User: The target is TsaE, a tRNA threonylcarbamoyladenosine biosynthesis protein.

Target sequence: MKEKACIFQTRDPEETQKLAQKLARCLHPGDVITLEGDLGAGKTTFAQGLAAGLGIEEPVDSPTFTLIKEYPQGALPLYHMDAYRLDFPAEELGWDEYFYGEGITLVEWPSRIQPMLPRDRIQIEIQLETDSRRRIEIQPPEGETDRICGGVKDRETAHD

Starting minibinder, 68 residues: SRLREYVEMQQIGEAIWLAAGGKGFTPEEIERLLEQHFQVVKERFPQETDEPKLRVVEDMEKRFLAAQ

The two are predicted to dock like this:
């Protein structure tokens, strides 16, 4: 039913960004990533690392006001979503061009749009531990553990 | 799509707000433009309430002032 999650610990924001960069290099067109964590847990830091791993050089901030910001310049387009402010049933808006398209979609506050999310998604949870440390859990979609978790672990040793 | 239209309208609202740091507009003019814009958004997306829009504007104002 559920693929085994891989768990990483990071000591500071730079390590969180580097982990996200490693994940970005494992991604395929159409991957949807949900990003959960309390305010201040490191979601924006992770998003910045993911964008960097896709080759996006401009600053990346959560699009809390605009819902979606698109970054077309990298190896794959990045669609960064922040559903925090969405306060109505969004089903009629039409999500397929993002969730079933050719880019990478990163979704913060995914619970706000849970019914719209594809089943085949990469689910990431970031938890604050102590000080600057974070616990990052990556739940790959069914059948994708080697690509996602194996890919991040392989690049982890190569980076060092 | 309706989602892309919604996003584009939110981008217009953000651009009006960001003009607050530019010249040529008073805070009162910016506020009036934002209210006109939110009224247009509400006409096209009537499910949205006024309170979340006002709260988002307030949050952006706080972030803008904190960045000064």
């Amino acid at each position: 039913m559920k693929e085994k999650a891989c768990i990483f610990q990071t000591r500071d924001p730079e390590e969180t960004q580097k982990l996200a960069q490693k994940l970005a290099r494992c991604l395929h067109p159409g991957d949807v990533i949900t990003l959960e964590g309390d305010l201040g847990a490191g979601k924006t830091t992770f998003a910045q690392g993911l964008a960097a791993g896709l080759g996006i050089e401009e600053p990346v901030d959560s699009p809390t006001f605009t819902l979606i910001k698109e970054y077309p310049q990298g190896a794959l387009p990045l669609y960064h979503m922040d559903a925090y402010r969405l306060d109505f049933p969004a089903e009629e808006l039409g999500w397929d061009e993002y969730f079933y398209g050719e880019g990478i979609t990163l979704v913060e506050w995914p619970s706000r749009i849970q019914p719209m999310l594809p089943r085949d998604r990469i689910q990431i949870e970031i938890q604050l531990e102590t000080d600057s440390r974070r616990r990052i859990e990556i739940q790959p979609p069914e059948g994708e553990t080697d690509r996602i978790c194996g890919g991040v672990k392989d690049r982890e040793t190569a980076h060092d | 799509s309706r989602l892309r239209e919604y996003v584009e309208m939110q981008q217009i609202g953000e651009a009006i707000w960001l003009a607050a740091g530019g010249k040529g507009f008073t805070p009162e003019e910016i506020e009036r433009l934002l209210e006109q814009h939110f009224q247009v958004v509400k006409e096209r997306f009537p499910q949205e309430t006024d309170e979340p829009k006002l709260r988002v504007v307030e949050d952006m104002e706080k972030r803008f002032l904190a960045a000064q």

What is the site like?

Advisor: It is mostly loops, with some strand and helix, spanning target T64 to E70 and R85 to Y98. All structures and binding effects here are computational predictions, with no experimental measurement behind them.

User: What does S1→K/F45→L do to the binder?

Advisor: It underperforms the start in silico. Both positions are in loops, but neither design docks reliably, so contacts offer no explanation.

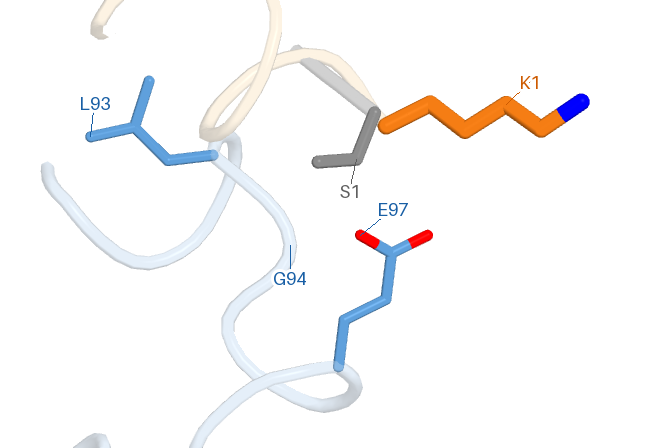
Binder S1→K with target L93, G94 and E97, showing the old side chain in gray, the new in orange and target residues in blue. Dashes in these pictures mark polar contacts in a single prediction; the text follows the consensus of the predictions, so the two can differ.

User: And F64→M, in helix 3?

Advisor: It ranks about level with the start, which is retained. The methionine finds no consistent partner on the target.

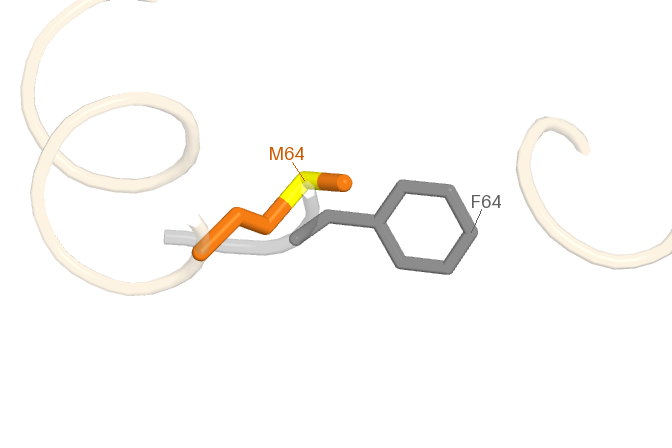
Binder F64→M, with no target residue near enough to draw.

User: What about R4→L, in helix 1?

Advisor: This design underperforms in silico. Its placement is as unresolved as the start's, leaving the cause unknown.

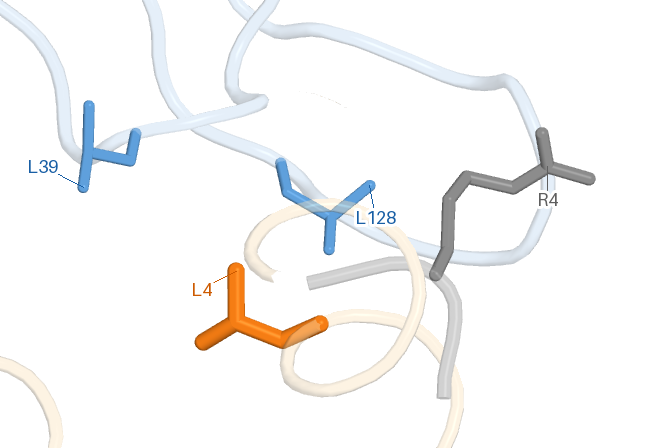
Binder R4→L with target L39 and L128, the old binder overlaid on the new pose.

User: How does Q47→N/P52→Q fare?

Advisor: It also underperforms the start in silico. Shortening a loop side chain while removing helix 3's proline yields no dependable pose to interpret.

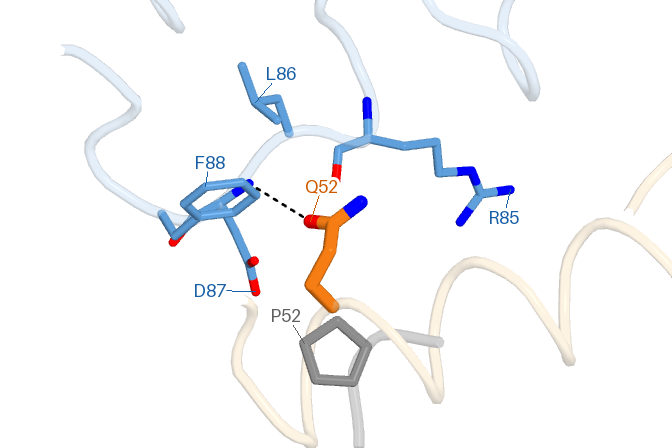
Binder P52→Q with target R85 to F88, the old binder overlaid on the new pose.

User: And P52→E/D59→G, both in helix 3?

Advisor: The modelled interface improves, making this the best design so far. Binder E52 rests against target F88, despite the like charge of target E92 nearby, and G59 grazes target D87. Removing aspartate may ease repulsion from D87, but neither replacement can be credited alone.

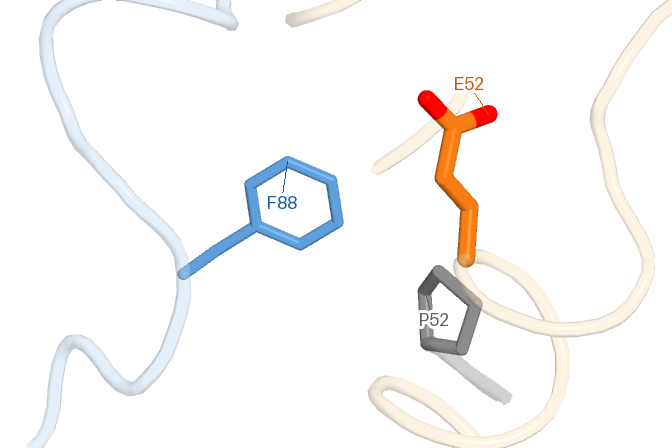
Binder P52→E with target F88, the old binder overlaid on the new pose.

User: What does F64→M do on this background?

Advisor: Here the modelled interface deteriorates. Either side chain meets target F65, though a ring may fit it better. Binder R55 loses target P89 and E92, while R63 trades a hydrogen bond to target T64's backbone for a salt bridge with target D87. Binder R2 gains contact with target F88.

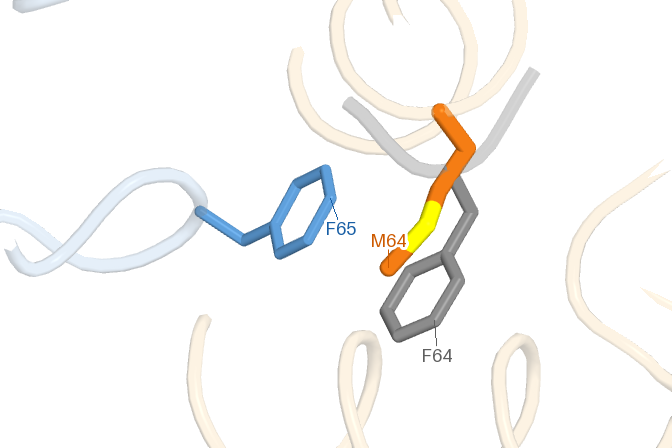
Binder F64→M with target F65.

User: What about Q10→M/R55→K?

Advisor: It underperforms badly in silico, with no reliable pose. Binder Q10, in helix 1, lies against target T66 and hydrogen-bonds to target L67's backbone, a bond methionine cannot reproduce. Binder R55 contacts target F88 and P89 and pairs with E92; lysine keeps the charge but lacks arginine's flat end. Either replacement could be responsible.

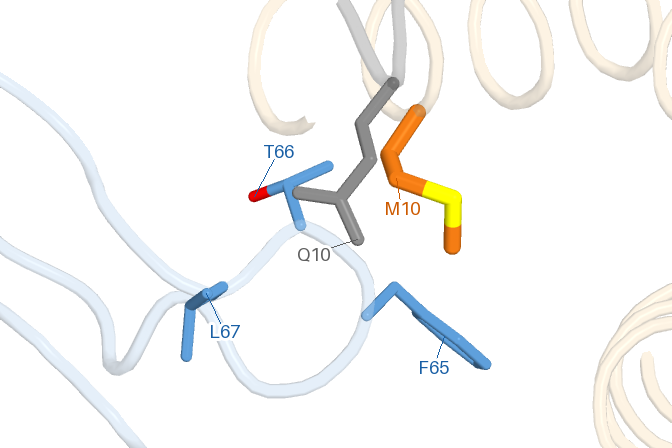
Binder Q10→M with target F65, T66 and L67.

User: And S1→D alone?

Advisor: The modelled interface deteriorates sharply, and placement becomes uncertain. Binder S1 hydrogen-bonds to target E97, so aspartate probably puts repulsion where a hydrogen-bond donor is useful.

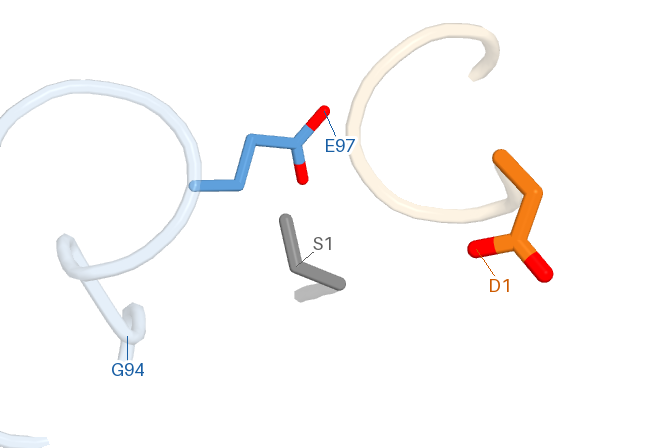
Binder S1→D, overlaid on the earlier pose, with target G94 and E97.

User: How about Y6→M/E14→Y, in helix 1?

Advisor: This design underperforms heavily in silico and no longer docks convincingly. Binder Y6 nestles among target L67, L86, F88 and L93 and hydrogen-bonds to D87, while binder E14 touches target F65. Losing Y6's ring and hydroxyl is a plausible cause, but added bulk at 14 may also matter.

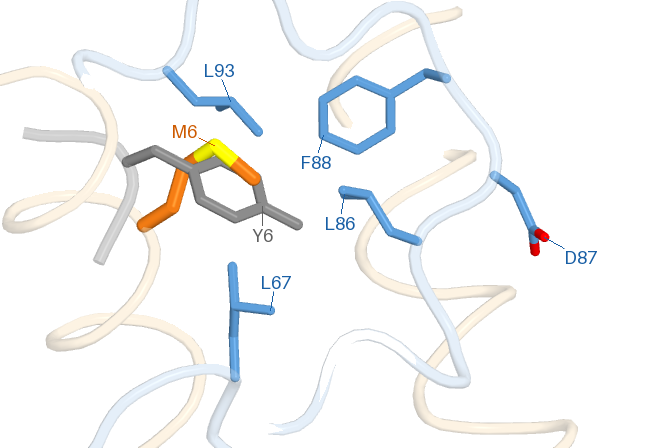
Binder Y6→M with target L67, L86, D87, F88 and L93.

User: What does E48→W do?

Advisor: The modelled interface improves greatly, and this becomes the best design so far. Glutamate in this binder loop has no lasting contact, whereas tryptophan lies against target F88, which binder V56 now also reaches. Covering that aromatic ring seems to outweigh losing the binder Y6 hydrogen bond to target D87 and the R55 salt bridge to target E92.

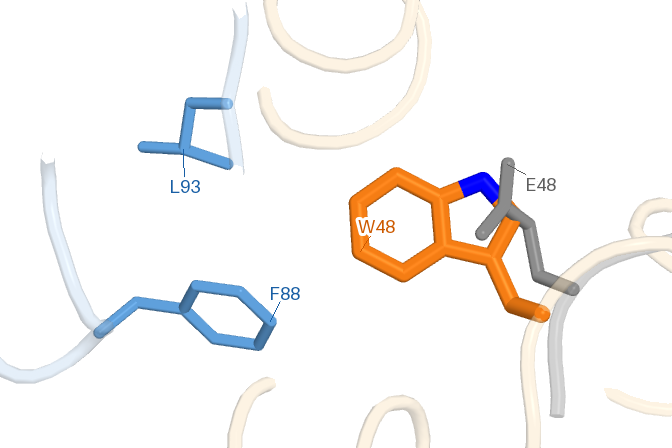
Binder E48→W with target F88 and L93.

User: And K62→V, in helix 3?

Advisor: It underperforms by a wide margin in silico. Lysine only brushes target D87, valine has no steady partner, and binder Y6 regains its bond to D87. These contacts hardly explain the drop; losing positive charge near an acid, or valine's poor fit in helices, may contribute.

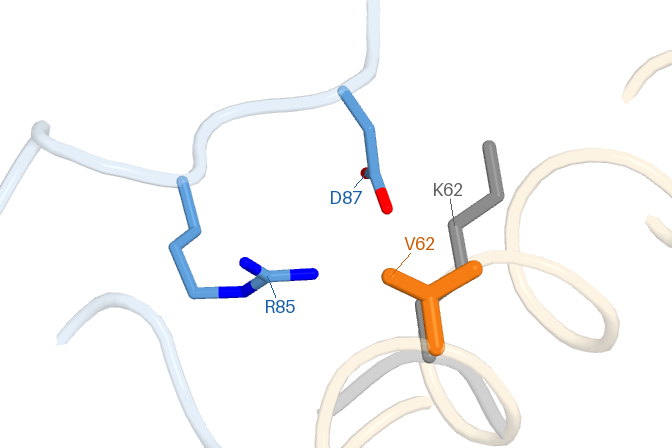
Binder K62→V with target R85 and D87.

User: What about L34→K, in helix 2?

Advisor: It outperforms the best design so far in silico and takes its place. Neither residue consistently touches the target, and binder V56 loses target F88, so contacts do not explain the gain. Lysine might suit solvent exposure or the site's negative charge.

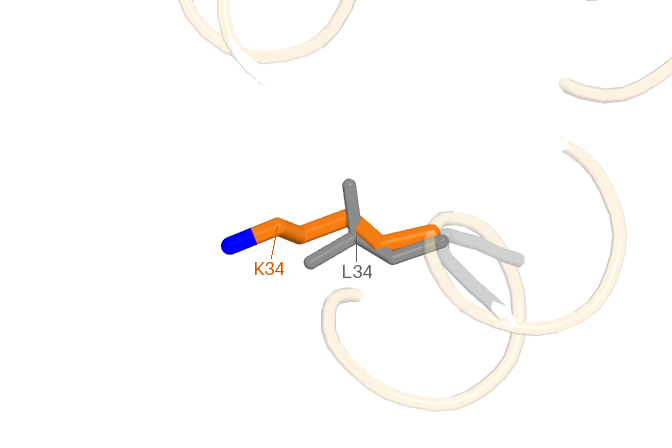
Binder L34→K, with no target residue near enough to draw.

User: And W48→V?

Advisor: The modelled interface deteriorates, so tryptophan stays. Valine loses the contact with target F88, suggesting that this position needs reach and a broad surface as well as hydrophobicity.

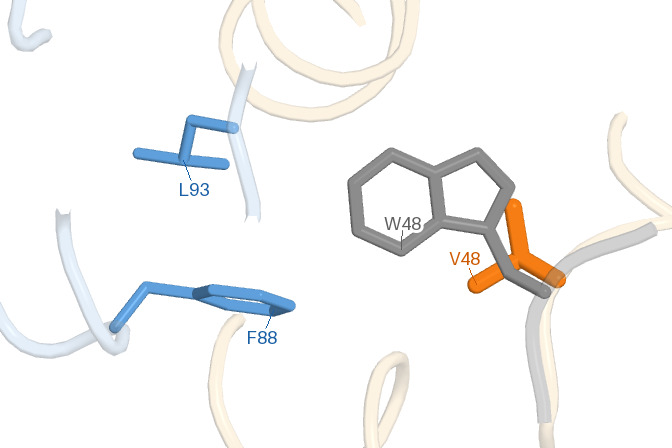
Binder W48→V with target F88 and L93.

User: How does G59→N/E61→F, in helix 3, compare?

Advisor: It roughly ties in silico and is not carried forward. Where glycine grazes target D87, asparagine presses against it and hydrogen-bonds to its backbone; position 61 has no stable contact either way. Binder Y6, V7 and Q10 gain contacts, but R63 loses its bond to target T64, perhaps offsetting them.

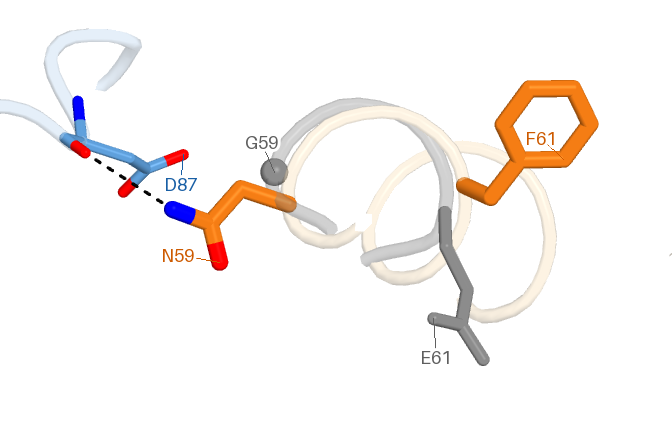
Binder G59→N/E61→F with target D87.

User: What about Y6→H/E52→D?

Advisor: The pair underperforms in silico. The smaller, more polar histidine keeps target F88 and L93 but loses L67, L86 and the hydrogen bond to D87. Binder D52 has the same contacts as E52, so position 6 is the likelier cause.

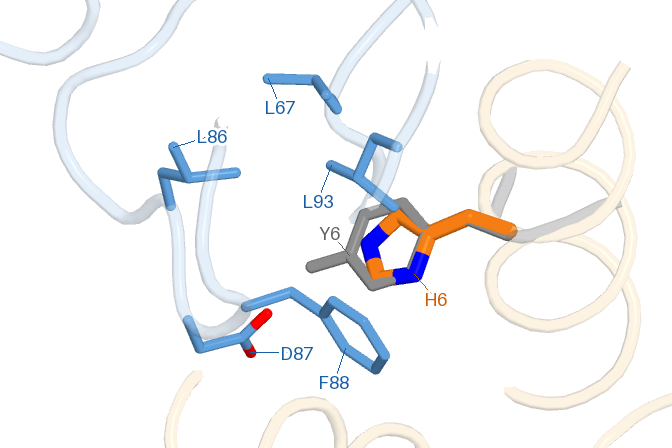
Binder Y6→H with target L67, L86, D87, F88 and L93.

User: And E52→W/R63→I?

Advisor: The modelled interface deteriorates. Tryptophan removes a like charge and lies against target F88 and E92. Isoleucine still touches target F65 and R85 but cannot make arginine's hydrogen bonds to the target backbone at T64, T66 and R85. Binder A67 also loses target F65. Those losses may outweigh the gains, including a salt bridge from binder K62 to target D87, though neither replacement is isolated.

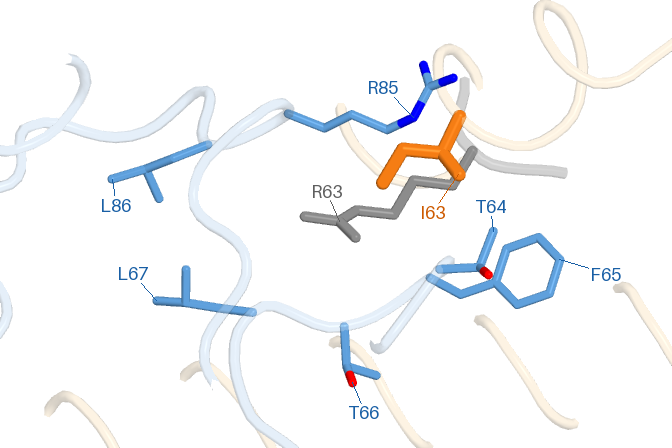
Binder R63→I with target T64 to L67, R85 and L86.

User: What does E52→D do alone?

Advisor: The modelled interface is essentially unchanged, and E52 stays. Both acids touch target F88 and sit near target E92. This points to histidine as the liability in Y6→H/E52→D.

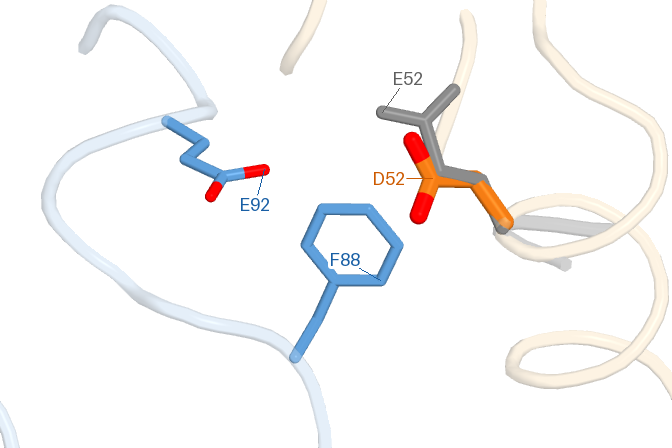
Binder E52→D with target F88 and E92.

User: And Q11→S/R55→W?

Advisor: It underperforms severely in silico. Position 11, in helix 1, skims target T66 either way, while tryptophan keeps arginine's contacts with target F88 and P89 and adds D87. Contacts alone do not explain the result; swapping positive charge for bulk beside target acids may hurt, but serine could contribute too.

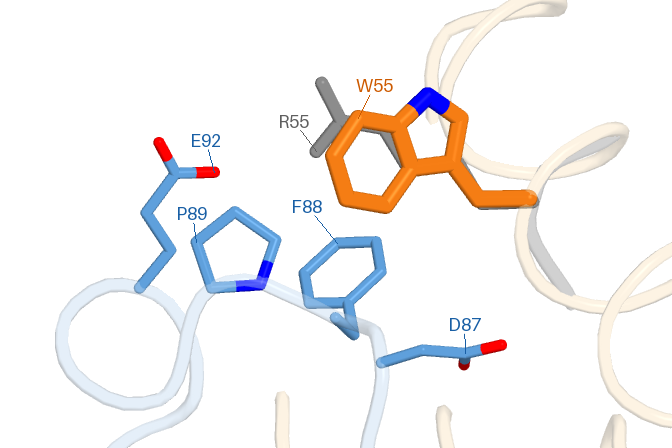
Binder R55→W with target D87, F88, P89 and E92.

User: Which design is best overall?

Advisor: The one carrying L34→K/E48→W/P52→E/D59→G, which far outperforms the start in silico and has a confidently predicted interface.

Its sequence: SRLREYVEMQQIGEAIWLAAGGKGFTPEEIERLKEQHFQVVKERFPQWTDEEKLRVVEGMEKRFLAAQ

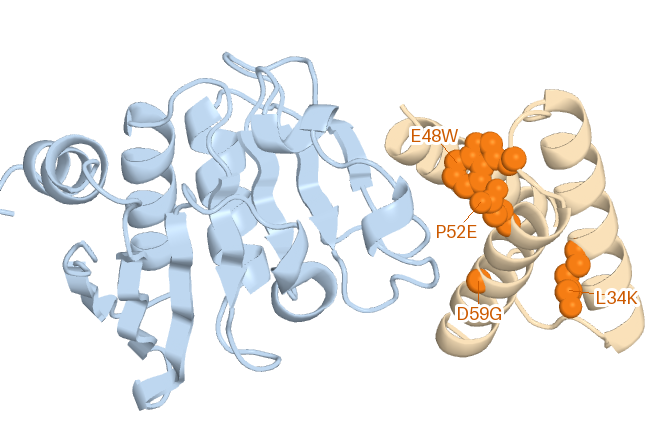
The final complex, with the target pale blue, the binder pale orange and side chains differing from the start as orange spheres.

User: What does this target want from a binder?

Advisor: The predictions favor aromatic side chains against its hydrophobic patches: binder Y6 among target L67, L86, F88 and L93, W48 on target F88, and F64 on target F65. Binder L3 also lies against target I68, L93, W95 and Y98, though no replacement tests it.

Around these, they favor hydrogen-bond donors, with binder S1 facing target E97, and binder Q10 and R63 reaching the target backbone. Near target D87 and E92, positive binder residues at 55 and 62 and an uncharged one at 59 appear suitable, while 52 accepts either acid. The evidence for 10, 55, 59 and 63 comes only from paired replacements. Away from the interface, lysine is preferred to leucine at 34.

The predictions argue against an acid at binder position 1, smaller side chains at 6 or 48, methionine at 64, and giving up positive charge beside the target's acidic residues.